# Binding a strand of pyrimidine/purine nucleoside phosphorylase

This site on pyrimidine/purine nucleoside phosphorylase from Pseudomonadota poses a mixed chemical problem. A β-strand offers backbone groups that need hydrogen-bond partners, while the side chains around it form hydrophobic patches bordered by charges. The binder is a 67-residue miniprotein. All structures and outcomes described here are computed predictions, and none has been measured.

Target sequence: MPRWLKKTLGVILPTDKPLTFETHVSEKIEIISGKCFIKRDQSEETEVYHPGEFFTVPANSRFNMQSTEVVDYICHLE

Starting binder: PNIIRILRILRPYAEYLARVLGKKKVFYVKFTYDEEGEPEVEVEVEDEEEEEEELAEFLLLLLAAAA

Folding the sequences together gives this model.
């Protein structure tokens, strides 16, 4: 049985600076609304995700999220 | 829980706070839950930790009233 029983529903507002997030467990993040930009720690690449897309973040890691519009998302925590 | 129903509360609340407090001062609102744990909410605004807790408490009341 999967252990993805804990979920976070979030709404992120557009900001002038990226928001920094840190993980304690692995997370799967699904974008519901809005286009968002992700930059992982130790990476120079900016990733772009659109509604219906998802990405994963390893446990004990750090990433930035920024948007030019309001973003709704679902996060599944391991 | 019904994800769409919860987002339809979270999003207007976030947008309302941005209108009242200033668009650049509100970073996010979040609602976390599992099957057996207490629900948790978080509101992040610029430089106002005490206000964040009050805003989060009001969000919890909104979510409970909609349940």
């Amino acid at each position: 049985m999967p252990r993805w029983l804990k979920k976070t529903l979030g709404v992120i507002l557009p900001t002038d600076k990226p928001l920094t997030f840190e993980t304690h467990v692995s997370e799967k993040i699904e974008i519901i609304s809005g286009k968002c930009f992700i930059k992982r720690d130790q990476s120079e690449e900016t990733e772009v995700y659109h509604p219906g897309e998802f990405f994963t973040v390893p446990a004990n890691s750090r990433f930035n999220m920024q948007s030019t519009e309001v973003v709704d998302y679902i996060c599944h925590l391991e | 829980p019904n994800i769409i129903r919860i987002l339809r509360i979270l999003r207007p609340y976030a947008e309302y706070l941005a209108r009242v407090l200033g668009k650049k001062k509100v970073f996010y609102v979040k609602f976390t839950y599992d099957e057996e744990g207490e629900p948790e909410v978080e509101v992040e605004v610029e430089d106002e930790e005490e206000e964040e807790e009050e805003l989060a408490e009001f969000l919890l009341l909104l979510l409970a009233a909609a349940a």

In the starting model, the binder's first strand, residues 27 to 33, pairs with the backbone of target Lys7, Leu9, Val11 and Leu13. Its first helix lies over target Leu9 and Val11 and reaches Val70, Asp72 and Ile74. Each step applies replacements to the current lead, the best design so far, which is initially the starting binder.

## Step 1: K24G, Y33F and V45L

Binder Lys24 forms a salt bridge with target Asp16, Tyr33 lies against target Lys7 and Leu9, and Val45 has no steady contact. The predicted effect of the three replacements on binding is strongly negative, and the starting design stays. No reliable pose emerges. Glycine cannot keep the salt bridge and may loosen the loop, but its share of the loss is unknown.

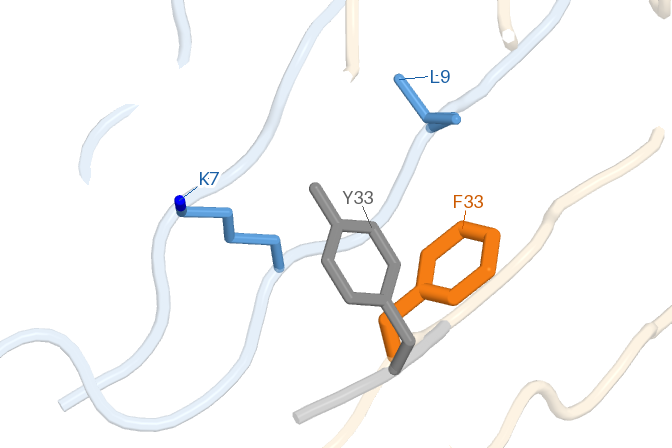
Y33F beside target Lys7 and Leu9, with the old side chain gray, the new one orange and target residues blue. In every panel, a dashed line is a polar contact in that particular model; the description keeps to bonds found in a majority of the models.

## Step 2: F27K and F31Y

Binder Phe27 pairs with the backbone of target Leu13 and touches Thr15 and Leu19, while binder Phe31 pairs with target Leu9. Carrying both replacements, the modelled complex appears far more stable and becomes the current lead.

Both backbone bonds survive. Lys27 keeps target Leu19, Tyr31 adds packing against target Leu9, and Lys30 now reaches target Phe21. Closer packing along the strand may explain the gain, though neither replacement can be credited alone.

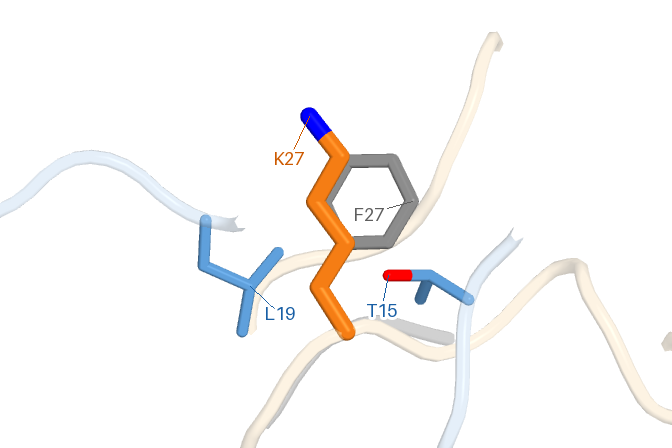
F27K with target Thr15 and Leu19.

## Step 3: V26I, Y28V and Y31H

Binder Val26 touches target Leu13, Tyr28 covers target Ile12 and Phe21, and Tyr31 rests on target Leu9. The computed outcome for target engagement is a large loss, so the lead is unchanged. The binder cannot be placed reliably. Plausibly, valine is too short to replace Tyr28 and histidine offers less nonpolar surface than Tyr31.

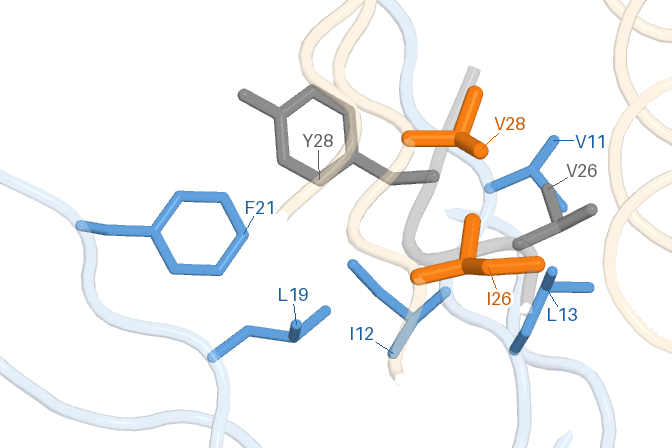
Y28V and V26I among target Val11, Ile12, Leu13, Leu19 and Phe21.

## Step 4: R11T and Y33F

In the current lead, Arg11 meets three target residues: Asp72 by a salt bridge, Ser33 by a hydrogen bond and Val70 by packing. Binder Tyr33 touches target Lys7 and Leu9. Predicted engagement is greatly reduced, and the pair is dropped. There is no dependable pose to inspect, but short, β-branched threonine may both lack reach and weaken the helix.

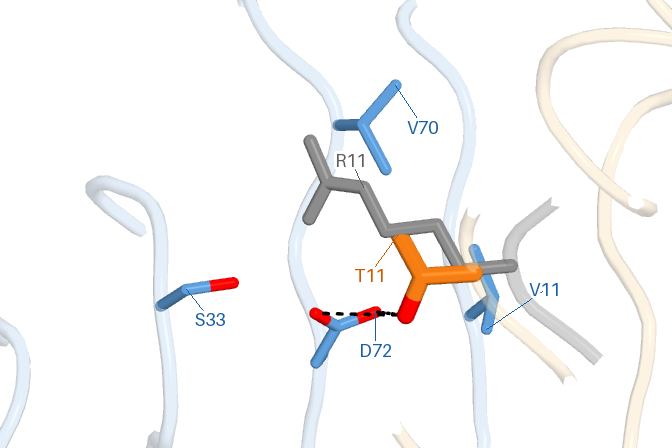
R11T near target Val11, Ser33, Val70 and Asp72.

## Step 5: A14S and Y33F

Binder Ala14 sits against target Val11, and Tyr33 against target Lys7 and Leu9. The expected effect on binding is strongly negative, and the lead stands. No clear binding mode is found. Serine may put a hydroxyl where it has no polar partner, although this step cannot separate that from Y33F.

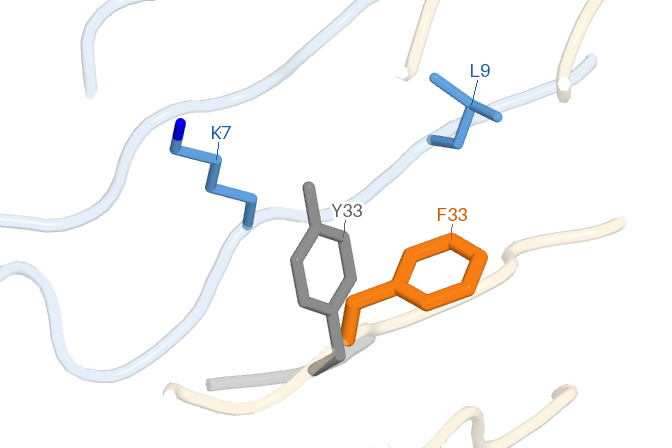
Y33F alongside target Lys7 and Leu9.

## Step 6: K27L, Y33H and E35G

Binder Lys27 touches target Leu19, Tyr33 covers target Lys7 and Leu9, and Glu35 grazes target Leu5. With these replacements, the modelled complex appears far less stable than the lead, which stays.

Leu27 keeps the lysine's contacts. His33 retains the backbone bond to target Lys7 but loses the packing, suggesting that strand pairing alone is insufficient at this end.

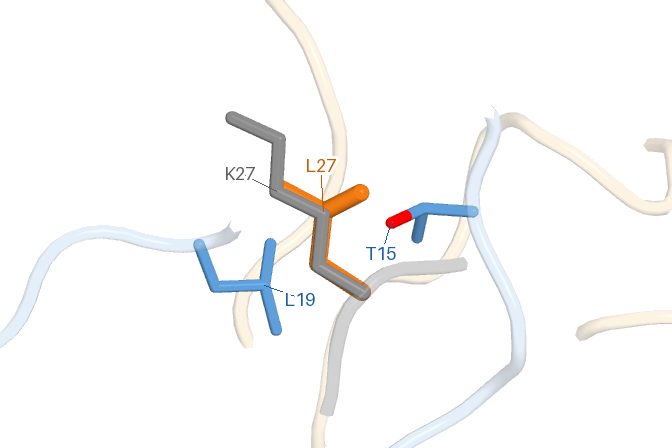
K27L with target Thr15 and Leu19.

## Step 7: I6M, R11F and Y33K

Binder Ile6 touches target Leu9, Arg11 engages target Ser33, Val70 and Asp72, and Tyr33 covers target Lys7 and Leu9. The predicted outcome is a large loss, and nothing is kept.

The pose shifts. Phe11 lands on target Val11 and Leu13, Met6 has no steady contact, and Lys33 keeps only its backbone bond. Binder Ile4 and Arg8 gain contacts while Ile3, Leu10 and Ala14 lose some, so the helix seems to settle into a poorer orientation.

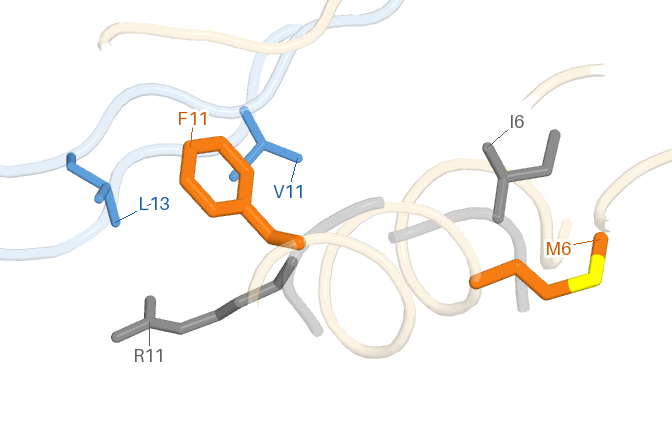
R11F and I6M with target Val11 and Leu13, the old binder laid onto the new pose.

## Step 8: K27F and Y28H

Binder Lys27 pairs with target Leu13 and touches Leu19, while binder Tyr28 covers target Ile12 and Phe21. Computed engagement falls far below that of the lead, which is retained.

His28 keeps its packing and adds a hydrogen bond to target Tyr73. However, Phe27 loses the backbone bond, and binder Val26 and Lys30 each lose a contact. Phenylalanine pairs normally in the starting design, so this particular combination probably disturbs the strand.

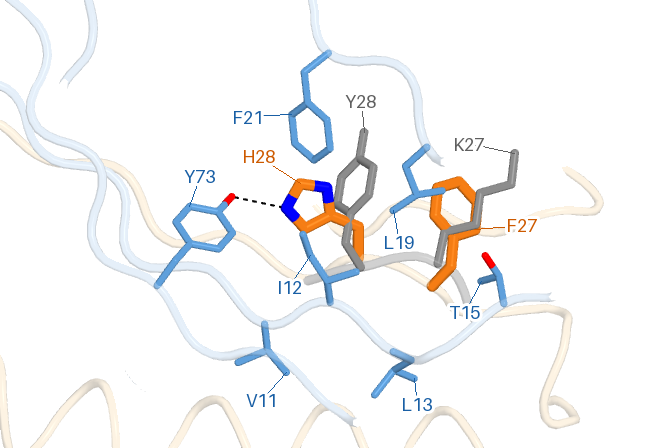
Y28H and K27F among target residues including Ile12, Leu13, Phe21 and Tyr73.

## Step 9: I3P, I4M and V20K

Binder Ile3 touches target Leu9 and Ile74, whereas binder Ile4 and Val20 have no steady contacts. The predicted effect on binding is positive, and all three replacements enter the lead.

Pro3 keeps only target Leu9, Met4 reaches target Ile32, and the unchanged Leu7 now meets target Leu9, Ile32 and Asp72. Proline is often tolerated in a helix's first turn, and a small adjustment there may seat Leu7 better.

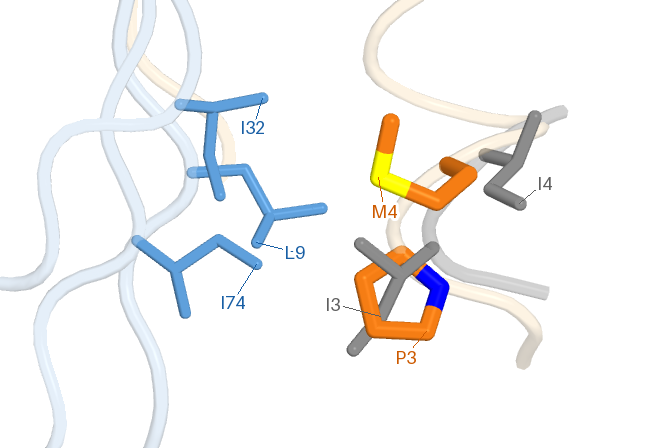
I3P and I4M near target Leu9, Ile32 and Ile74.

## Step 10: P12S, Y33F and L55Y

Of binder Pro12, Tyr33 and Leu55, only Tyr33 steadily contacts the target, at Lys7 and Leu9. The modelled complex appears about as stable as the current lead, which stays.

Phe33 preserves the pairing and packing. Elsewhere, Leu7 gains target Ile74, Ala14 trades target Val11 for Leu13, and Lys30 loses target Phe21. The tyrosine hydroxyl looks dispensable here, which casts suspicion on the replacements accompanying Y33F in steps 1, 4 and 5.

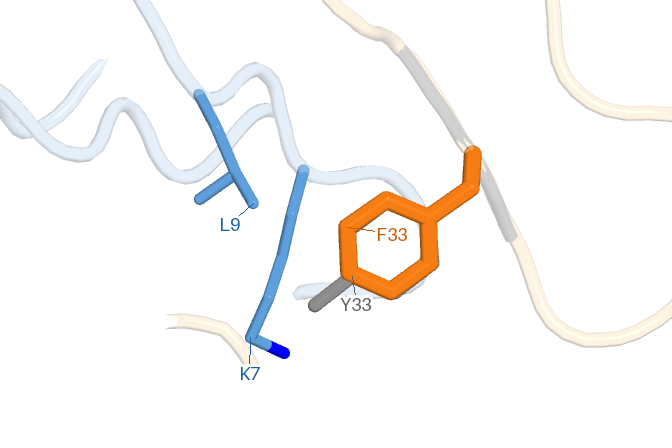
Y33F next to target Lys7 and Leu9.

## Step 11: L7Y, R11W and V26T

Binder Leu7 sits among target Leu9, Ile32 and Asp72. Binder Arg11 contacts target Val11, Ser33, Val70 and Asp72, and Val26 touches target Leu13. The computed outcome is a large loss, leaving the lead in place. No trustworthy pose results. Tyrosine may crowd the leucine's space and threonine may weaken a nonpolar contact, but neither is tested alone.

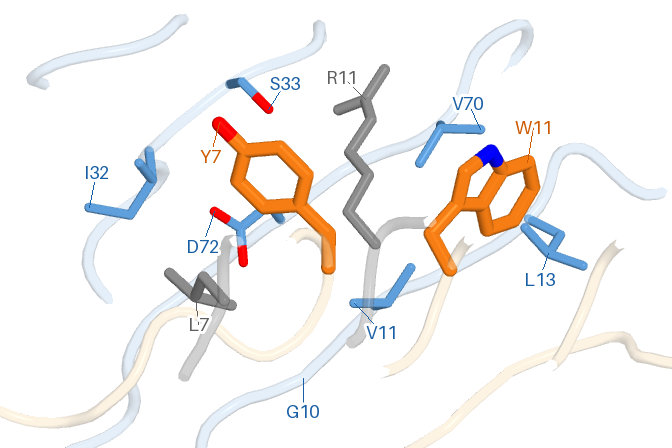
L7Y and R11W among target residues including Ile32, Ser33, Val70 and Asp72.

## Step 12: E15Q, A18I and T32Q

Binder Glu15 and Ala18 just brush target Val70 and Leu13, respectively. Binder Thr32 touches target Lys6 and hydrogen-bonds to target Thr8. Predicted engagement is greatly reduced, and the set is discarded.

Gln32 keeps both interactions, Ile18 rests on target Leu13, and Pro3 gains target Ile74. Gln15 has no steady contact and Lys24 leaves target Thr15. These modest changes do not explain so large a drop.

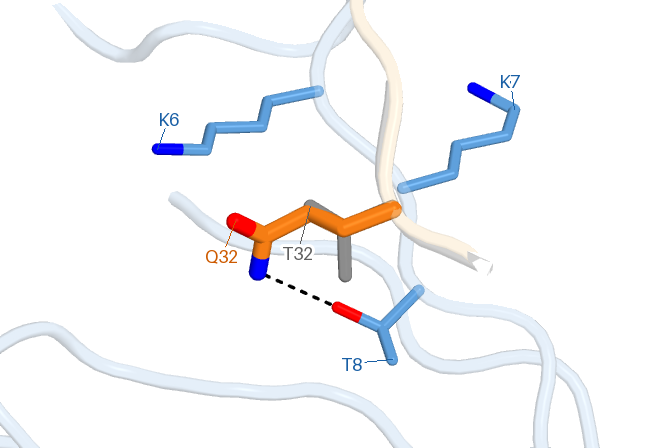
T32Q beside target Lys6, Lys7 and Thr8.

## Step 13: L10W, K27R and K30S

Binder Leu10 touches target Leu9, Lys27 touches target Leu19, and Lys30 lies against target Thr8 and Phe21. The expected effect on binding is strongly negative, so the lead holds.

Arg27 adds hydrogen bonds to the backbone of target Lys17 and Pro18. Yet Trp10 and Ser30 make only glancing contacts, and Lys24 loses its salt bridge to target Asp16. The new bonds apparently cannot offset those losses.

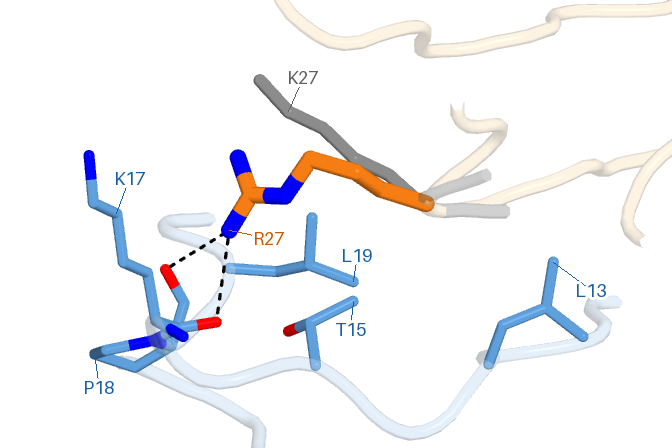
K27R with target Leu13, Thr15, Lys17, Pro18 and Leu19.

## Step 14: K27W, Y31F and Y33D

All three binder residues pair with the target strand. Lys27 also touches target Leu19, both tyrosines touch target Leu9, and Tyr33 lies against target Lys7. The modelled complex appears far less stable and is set aside.

The backbone bonds persist, Trp27 meets target Lys17 and Leu19, and Phe31 keeps its contact. Asp33 loses the packing, Lys24 its salt bridge and Arg11 its hydrogen bond. A short, charged side chain probably suits the surface by target Leu9 poorly.

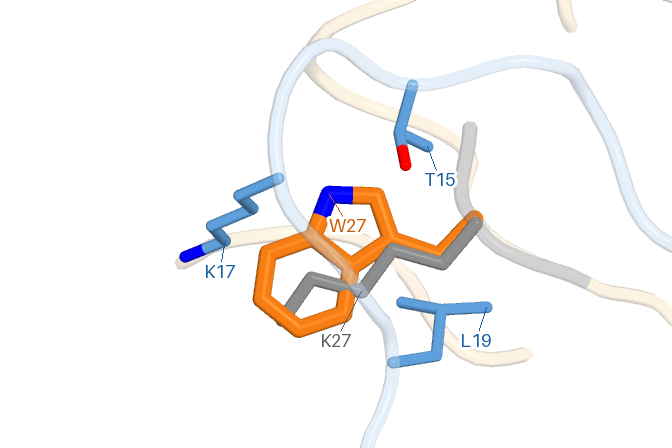
K27W near target Thr15, Lys17 and Leu19.

## Step 15: P12S, K23P and E44A

Binder Pro12 is in the first helix, Lys23 in the following loop and Glu44 in the second strand, all without steady target contacts. The predicted outcome is an improvement, and this design becomes the lead.

The new residues also stay off the interface. Leu7 gains target Ile74 and Ala14 gains target Leu13, while Met4 loses target Ile32 and Arg11 its bond to target Ser33. The benefit may be indirect, through a more regular helix or stiffer loop, although the set containing P12S in step 10 brings no gain.

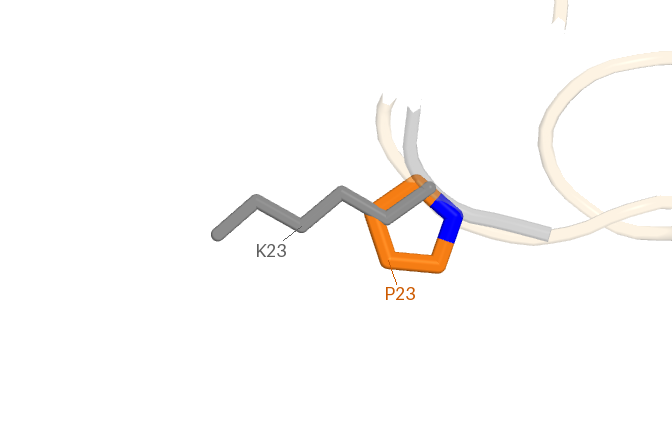
K23P, with no target residue close enough to draw.

## Step 16: R11E, V26T and V29S

Binder Arg11 engages target Val70 and Asp72, Val26 touches target Leu13, and Val29 pairs with the backbone of target Val11. Computed engagement is greatly reduced, and the lead remains. The binder's placement is uncertain. Glutamate would probably repel target Asp72, while serine favors strands less than valine does. V26T also recurs from step 11 and may contribute.

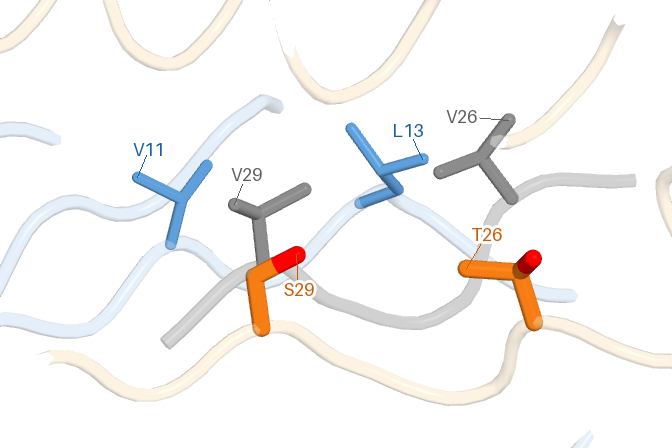
V29S and V26T beside target Val11 and Leu13.

## Step 17: P3N and R11W

Binder Pro3 touches target Leu9, and Arg11 lies on target Val70 while forming a salt bridge with target Asp72. The predicted effect on binding is roughly neutral, so the lead is kept.

Asn3 still touches target Leu9, and Trp11 rests on target Val70 and Asp72. Its broad ring may compensate for the salt bridge, which makes L7Y or V26T likelier causes of the loss in step 11.

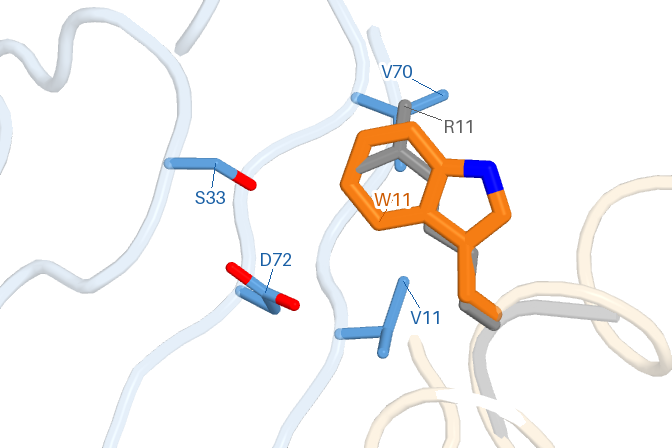
R11W near target Val11, Ser33, Val70 and Asp72.

## Step 18: I6L, L10S and E46L

Binder Ile6 and Leu10 both press against target Leu9, while Glu46 grazes target Thr15. With these replacements, the modelled complex appears far less stable, and none is adopted.

Leu6 keeps its contact, but Ser10 only brushes target Val11 and Leu46 has no steady partner. Binder Pro3, Leu7 and Ala14 each lose a contact, suggesting that removing the leucine at position 10 loosens the helix's fit.

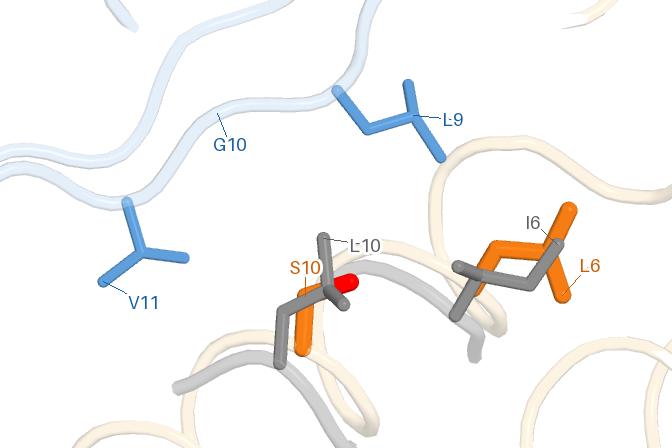
L10S and I6L with target Leu9, Gly10 and Val11.

## The resulting design

The best design overall comes from step 15. It carries I3P, I4M, P12S, V20K, K23P, F27K, F31Y and E44A, has a confidently modelled interface, and is predicted to bind far better than the start.

Final binder: PNPMRILRILRSYAEYLARKLGPKKVKYVKYTYDEEGEPEVEVAVEDEEEEEEELAEFLLLLLAAAA

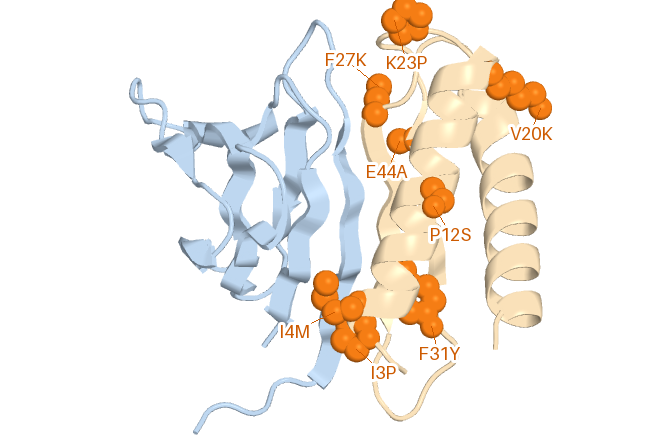
The whole final complex, with the target pale blue, the binder pale orange and side chains that differ from the start as orange spheres.

## What this target wants from a binder

Because every step combines replacements, preferences at single positions are inferences. The predictions favor a strand whose positions 27, 29, 31 and 33 pair with target Leu13, Val11, Leu9 and Lys7, respectively. Lys27 and Tyr31 do well together, and Tyr28 covers target Ile12 and Phe21. Position 33 suits tyrosine or phenylalanine, whereas histidine, lysine and aspartate lose its packing.

They also favor aliphatic side chains at binder positions 6, 7 and 10 around target Leu9, with small nonpolar residues at 14 and 26 against target Leu13. At the edges, binder Lys24 pairs with target Asp16, and position 11 accepts arginine or tryptophan over target Val70 and Asp72. Position 3 tolerates varied side chains, and positions away from the interface are worth exploring.

The predictions argue against small polar residues in the hydrophobic contacts, bulky rings at binder positions 7 and 10, an acid facing target Asp72, and extra hydrogen bonds gained at the expense of strand pairing or packing.